The target was a bacterial DUF2007 domain-containing protein.

Target sequence: MQRLYVARDRIEAQLLADLLERHRIRAEIFGDYLAGAAGELPANIWPTVWVLDDADLARAGTLLAQFLADAARPPGEAWVCPGCGERLDGSFELCWRCGRPRE

Starting minibinder sequence: NRRRRREERRREFRRQSKKFIRRYKRSSFYKSDKPYKGMVDFVEENFDKFSSAQLHRYMRELQDYFYRLKEQQ

Structure prediction before any mutation:
Amino acid sequence: MQRLYVARDRIEAQLLADLLERHRIRAEIFGDYLAGAAGELPANIWPTVWVLDDADLARAGTLLAQFLADAARPPGEAWVCPGCGERLDGSFELCWRCGRPRE
Amino acid sequence: NRRRRREERRREFRRQSKKFIRRYKRSSFYKSDKPYKGMVDFVEENFDKFSSAQLHRYMRELQDYFYRLKEQQ
């Protein structure tokens, strides 16, 4: 297995691991230390995402690059659901109330 | 006041996110699709630990997965 990415926190690591799993790449997260963990700390305790099968490493690298690029994408404008009239934040492309997409 | 409007938008987004989580948890996919259940449980259990940017991204990813499952029906 090979280390793919050193994450900023556990939530980022989980987001990336979930992306890899959806593309059928087995991944694991290591170094998920609790706040205030004692005494024998390495100098840098960041969660790391690892690809279990080395054959998947190139595909995983491509997905990682896209993952990091998506983090910089600004949210869209707020919109109104055409099906039920719910006003939705621009981050959503579908309505939580009725499931219809943005027009 | 720009700061107040941003805080209000942030609060509204988090309120809507909770409504989406509730909807996703009540879907039949919650019992039938383990990756889906895992995504819903993770965001619900860690909701207050997400930054706004992380929550925007996670909710988008969960939304995309949900509708991919619906299209497969």

Every structure and binding outcome here was predicted from modeled complexes, and none was measured.

We began with the variant Asn46→Tyr/Phe50→Tyr. Binder Asn46, in helix 3, only grazed target Ile11, while Phe50, in the following loop, rested against it. The predicted verdict was neutral for binding, so the starting design remained our reference, the best design so far. Tyr50 kept the Ile11 contact and Tyr46 found no lasting partner, which suggested that the extra hydroxyl and ring were simply tolerated.

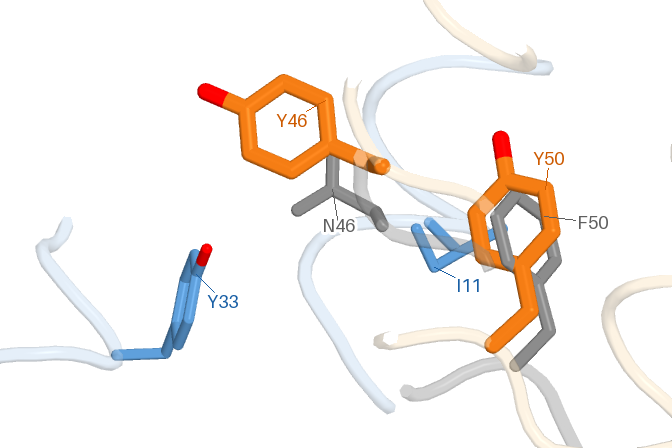
Asn46→Tyr/Phe50→Tyr near target Ile11 and Tyr33, with old side chains gray, new ones orange and target residues blue. Dashes in these pictures mark polar contacts in a single prediction; the description keeps to bonds found in a majority of the models.

Phe13→Val/Arg23→Phe changed helix 1, where binder Phe13 lay against target Asp89 and Phe92, and Arg23 touched target Trp96 and hydrogen-bonded to the backbone of Trp96 and Arg97. This variant's predicted affinity decreased. It had no reliable placement on the target. Valine's shorter reach or phenylalanine's inability to make those hydrogen bonds could have been responsible.

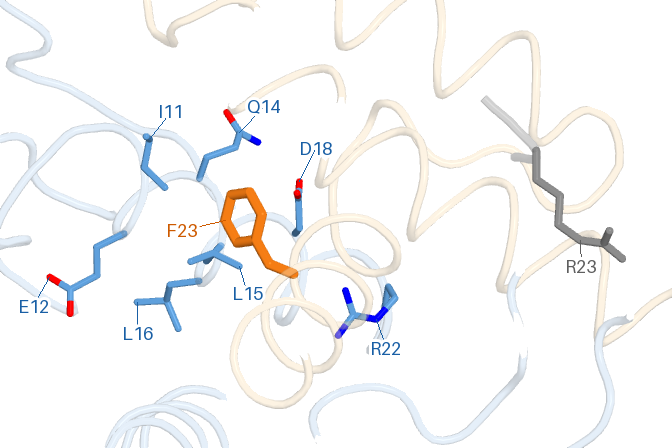
Arg23→Phe laid onto the reference pose, with target residues including Ile11, Leu15, Asp18 and Arg22.

Next came Phe50→Glu/Tyr58→Asp, replacing the binder rings that covered target Ile11 and, from helix 4, target Leu15. Introduced into the reference, the pair produced a loss in predicted binding. The complex became uncertain, probably because carboxylates are costly to bury against aliphatic side chains.

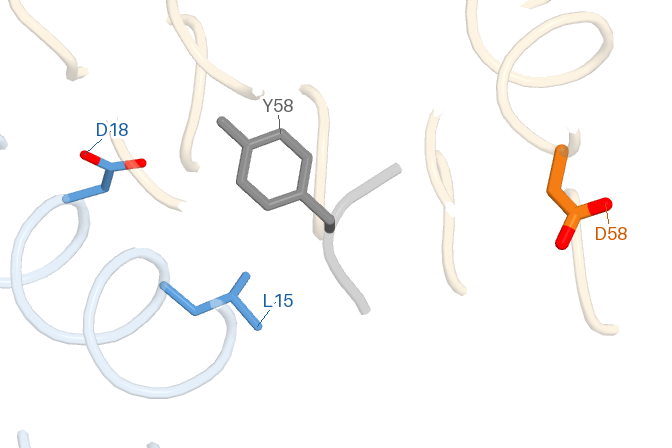
Tyr58→Asp laid onto the reference pose, beside target Leu15 and Asp18.

Arg57→Ala/Tyr58→Phe altered neighbors in binder helix 4. Both touched target Leu15, and Arg57 also reached target Phe67. With these mutations in place, the binder was expected to bind worse. No convincing arrangement emerged. Alanine may have left the Leu15 and Phe67 surface uncovered, although the missing tyrosine hydroxyl could also have mattered.

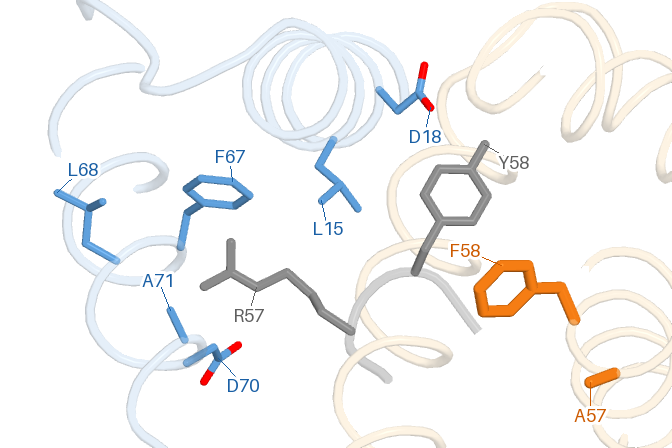
Arg57→Ala/Tyr58→Phe laid onto the reference pose, near target Leu15, Asp18, Phe67 and Asp70.

Pro35→Met/Ser52→Asp involved binder positions in helices 3 and 4 that had no consistent contact with the target. The prediction was an improvement over the reference, and both mutations were carried forward. Met35 now lay along target Asp18, Glu21 and Arg22, while Asp52 remained unengaged. A long, flexible side chain plausibly extended the interface, but Asp52 was never tested alone and may have contributed indirectly.

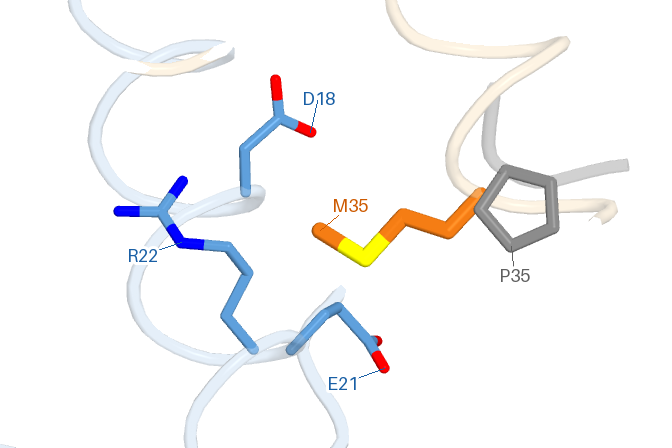
Pro35→Met beside target Asp18, Glu21 and Arg22.

Gln16→Leu/Ser17→Asp took us back to helix 1. Binder Gln16 hydrogen-bonded to the backbone of target Arg87 and Asp89 and touched Leu88, while Ser17 brushed target Phe92. The computed verdict was strongly destabilizing for binding. The model could not place this variant with confidence. Leucine cannot satisfy backbone polar groups, and aspartate may have been unwelcome beside an aromatic ring.

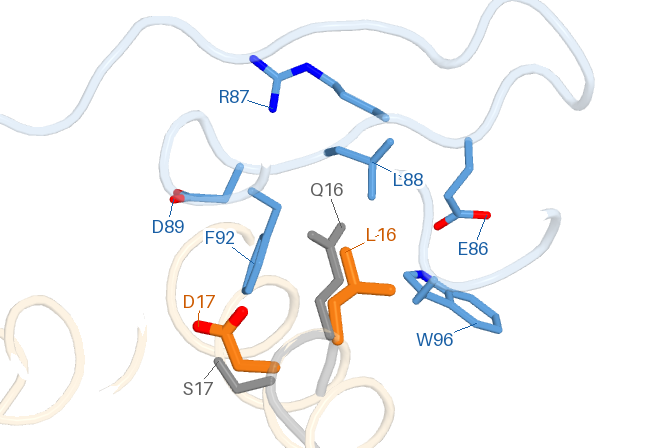
Gln16→Leu/Ser17→Asp laid onto the reference pose, near target Arg87, Leu88, Asp89 and Phe92.

Met35→Glu/Arg68→Glu replaced the binder methionine lying over target Asp18, Glu21 and Arg22, along with a helix 4 arginine close to the like charge of Arg22. Predicted affinity for the target fell. The binder adopted a different pose in which neither glutamate held a contact. Repulsion between Glu35 and the target's two acids may have outweighed any relief at position 68.

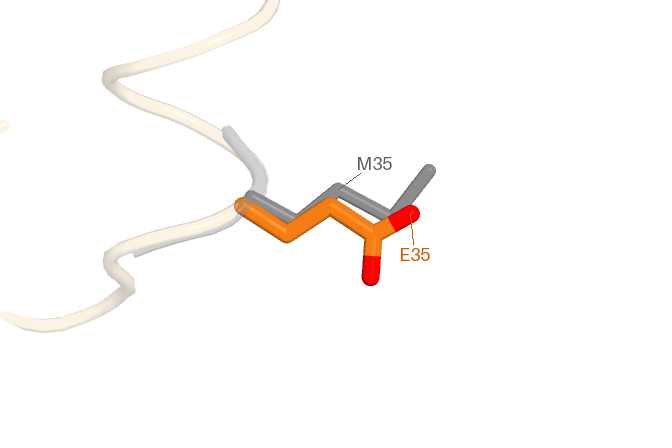
Met35→Glu, with the old binder laid onto the new pose and no target residue close enough to draw.

In Gly38→Lys/Arg57→Tyr, the binder's helix 3 glycine had no regular partner. Arg57 by now touched target Leu15, Phe67 and Asp70 and hydrogen-bonded to the Phe67 backbone. These mutations produced a large gain in predicted binding, and the variant became the reference.

Lys38 formed salt bridges with target Asp18 and Glu21. Tyr57 gave up the hydrogen bond but kept the packing and reached target Ala71. Binder Met39, Phe42 and Asn46 gained contacts with target Arg22, Leu15 and Ile11, respectively, while binder Met35 and Tyr58 lost theirs with Asp18. Complementary charge and a broad ring over a largely nonpolar patch both offered explanations, and their contributions could not be separated.

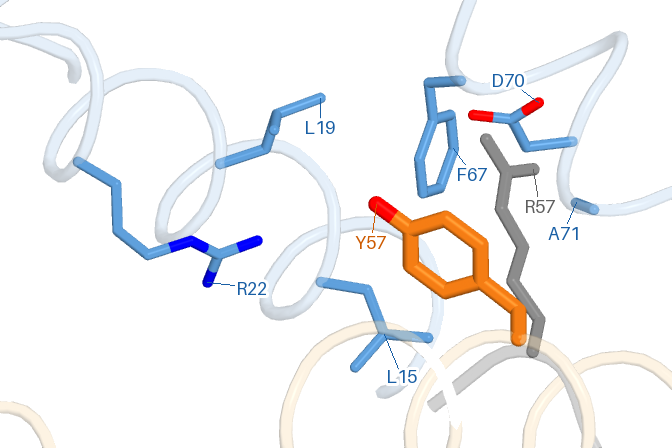
Arg57→Tyr among target Leu15, Leu19, Arg22, Phe67, Asp70 and Ala71.

We then came to Phe20→Met/Glu61→Gln. Binder Phe20, in helix 1, nestled among target Leu88, Phe92, Leu94, Cys95 and Trp96. Glu61, in helix 4, formed a salt bridge with target Arg22 but also sat near target Asp70. With this pair, the binder was expected to bind far worse. Its position was unresolved. Methionine may have filled the hydrophobic site less well than a ring, and glutamine gave up the ion pair.

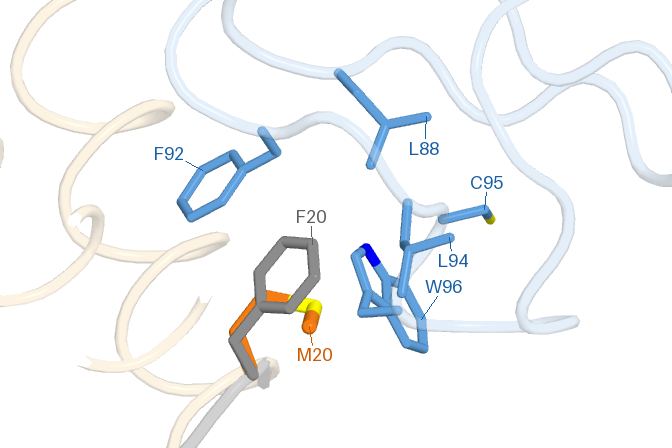
Phe20→Met laid onto the reference pose, among target Leu88, Phe92, Leu94, Cys95 and Trp96.

Lys19→Ser/Arg60→His shortened two basic binder residues. Lys19, in helix 1, leaned on target Trp96. Arg60, in helix 4, hydrogen-bonded to the target's Asp70 backbone and touched Ser91 and the similarly charged Arg73. The prediction was a steep decline from the reference. No dependable complex resulted, perhaps because the shorter side chains could not reach those partners.

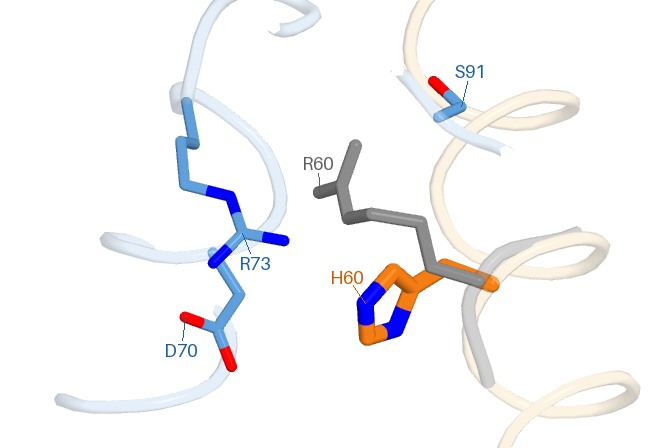
Arg60→His laid onto the reference pose, near target Asp70, Arg73 and Ser91.

Phe13→Tyr/Lys38→Leu changed the binder ring against target Asp89 and Phe92 and the lysine paired with target Asp18 and Glu21. It was predicted to be strongly destabilizing for binding. Tyr13 kept its contacts, but the pose shifted. Leu38 and binder Met39 moved onto target Ile11, and Met35 and Met39 left target Arg22. The lost salt bridges seemed the likelier cause, suggesting that lysine had helped hold helix 3 in register.

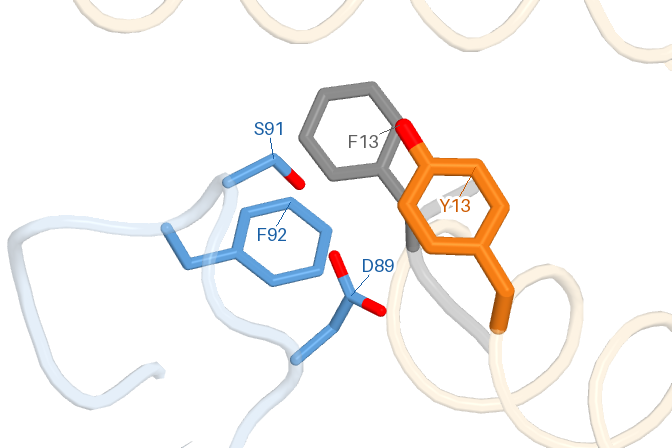
Phe13→Tyr beside target Asp89, Ser91 and Phe92.

Ser17→Ala/Arg23→Gln removed a binder hydroxyl at the edge of target Phe92 and replaced the arginine that touched target Trp96 and bonded to its backbone. The variant's predicted affinity dropped sharply. It could not be positioned reliably. Glutamine can still donate hydrogen bonds and alanine suits a helix, so the contacts did not readily explain so large a loss.

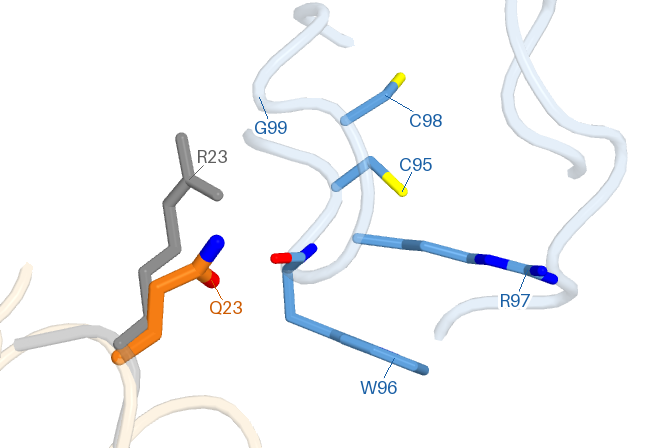
Arg23→Gln laid onto the reference pose, beside target Cys95 through Gly99.

In Lys19→Arg/Met39→Val, the original binder residues rested on target Trp96 and Arg22, respectively. Introducing the pair caused a large loss in predicted binding. The binding mode was left in doubt. Short, branched valine may have lost reach and weakened helix 3, while arginine, despite preserving the charge, may have fitted differently against the tryptophan.

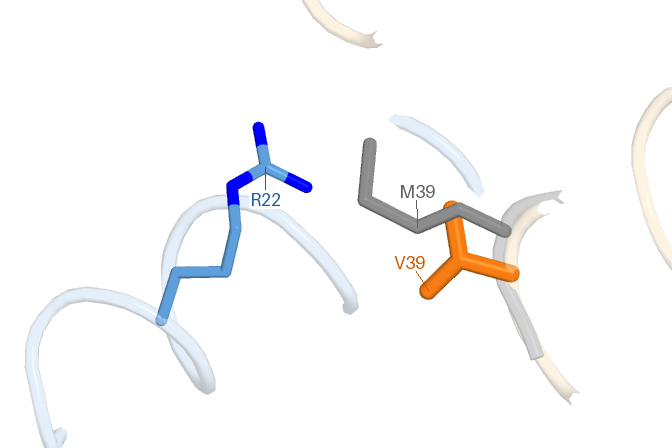
Met39→Val laid onto the reference pose, beside target Arg22.

Arg6→Glu/Gln16→Ala combined a charge reversal at an unengaged helix 1 position with removal of the binder amide that bonded to the backbone of target Arg87 and Asp89. This binder was expected to bind much worse. There was no trustworthy pose to inspect. Like leucine earlier, alanine could not make those bonds, which pointed toward Gln16 without ruling out an effect of Glu6.

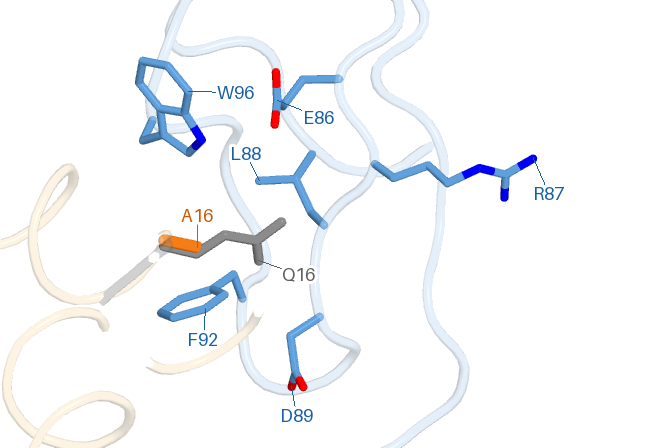
Arg6→Glu/Gln16→Ala laid onto the reference pose, showing position 16 near target Arg87, Leu88 and Asp89.

Phe50→Met/Gln63→Ser touched both sides of the interface. Binder Phe50 covered target Ile11 and Leu15. Gln63, in helix 4, lay against target Phe92 and Glu93 and hydrogen-bonded to the backbone of Ser91, Glu93 and Leu94. Predicted affinity declined greatly from the reference. The binder sat differently, with Met50 unengaged and Ser63 bonded to target Arg8. Serine was probably too short for the original network, and losing the ring may have compounded this.

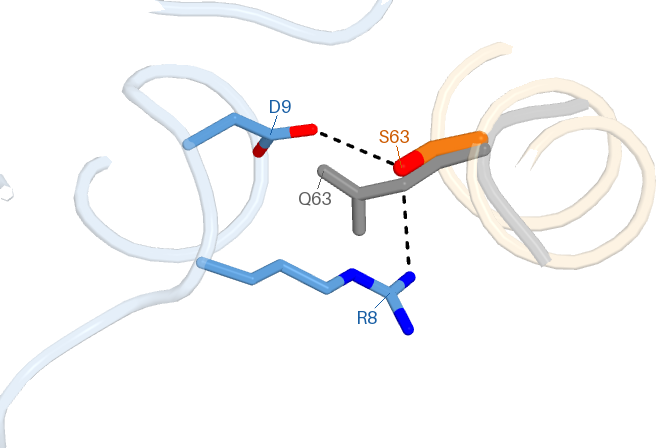
Gln63→Ser near target Arg8 and Asp9, with the old binder laid onto the new pose.

Arg23→Asn/Lys49→Asn replaced the binder arginine at target Trp96 and a helix 3 lysine touching target Ile11. The predicted verdict was neutral for binding, and the reference stayed. Asn23 kept the backbone hydrogen bond without the packing, Asn49 still touched Ile11, and binder Gln16 lost contact with target Leu88. Positive charge at position 23 thus seemed dispensable. The earlier glutamine variant may have suffered from bond geometry or from its companion, Ser17→Ala.

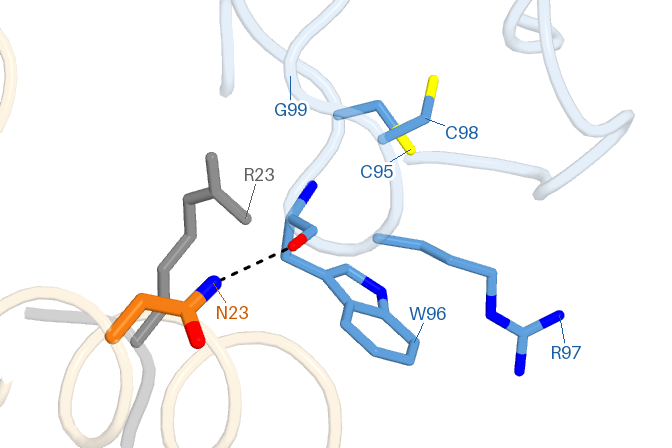
Arg23→Asn beside target Cys95 through Gly99.

Phe42→Ser/Tyr58→Phe changed a binder ring in helix 3 that spanned target Ile11, Gln14 and Leu15, and the tyrosine also touching Leu15. Predicted affinity decreased greatly. No well-defined complex emerged. Serine probably left the nonpolar patch exposed, although Tyr58→Phe had now appeared in two weaker variants and could not be assumed harmless.

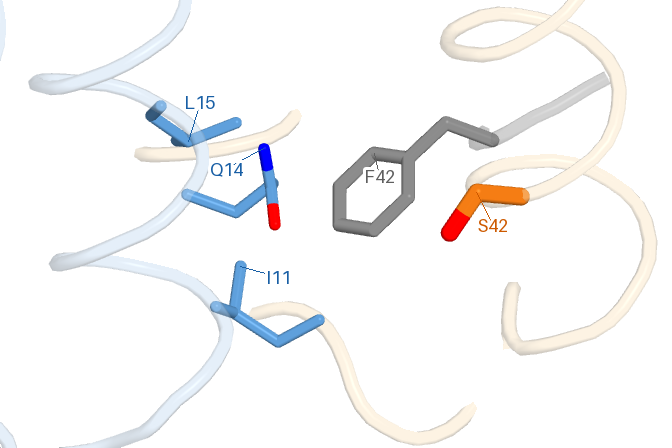
Phe42→Ser laid onto the reference pose, near target Ile11, Gln14 and Leu15.

The best design overall was Pro35→Met/Gly38→Lys/Ser52→Asp/Arg57→Tyr, with a confidently modeled interface and far better predicted binding than the start.

Final sequence: NRRRRREERRREFRRQSKKFIRRYKRSSFYKSDKMYKKMVDFVEENFDKFSDAQLHYYMRELQDYFYRLKEQQ

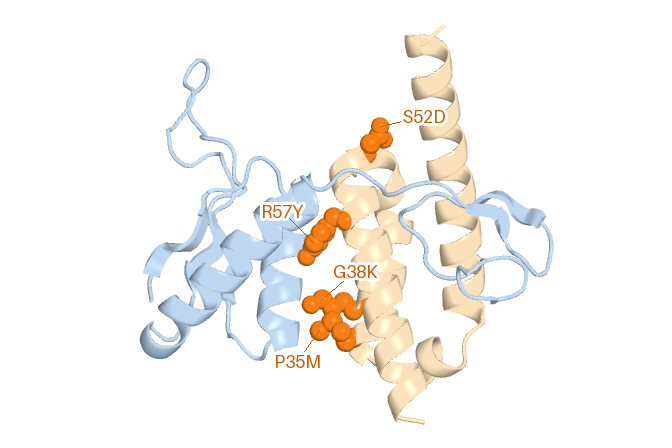
The final complex, with the target pale blue, the binder pale orange and side chains that differ from the start as orange spheres.

Because mutations came in pairs, the lessons for individual positions remained inferences. The predictions favored a binder that covered two hydrophobic regions with aromatic side chains. Binder Phe13 and Phe20 served the region around target Phe92, while Phe42, Phe50, Tyr57 and Tyr58 served the helical surface of target Ile11, Leu15 and Phe67. Around these, the predictions favored binder Gln16, Gln63 and Arg60 for hydrogen bonds to the target backbone, Lys19 against target Trp96, and arginine or asparagine at binder position 23.

Along the target's charged edge, they favored Lys38 opposite Asp18 and Glu21, Glu61 opposite Arg22, and long, uncharged methionines at binder positions 35 and 39. They argued against shrinking the rings, removing the backbone-binding amides, giving up the salt bridges, or placing acids against the target's nonpolar surface or beside its own acids.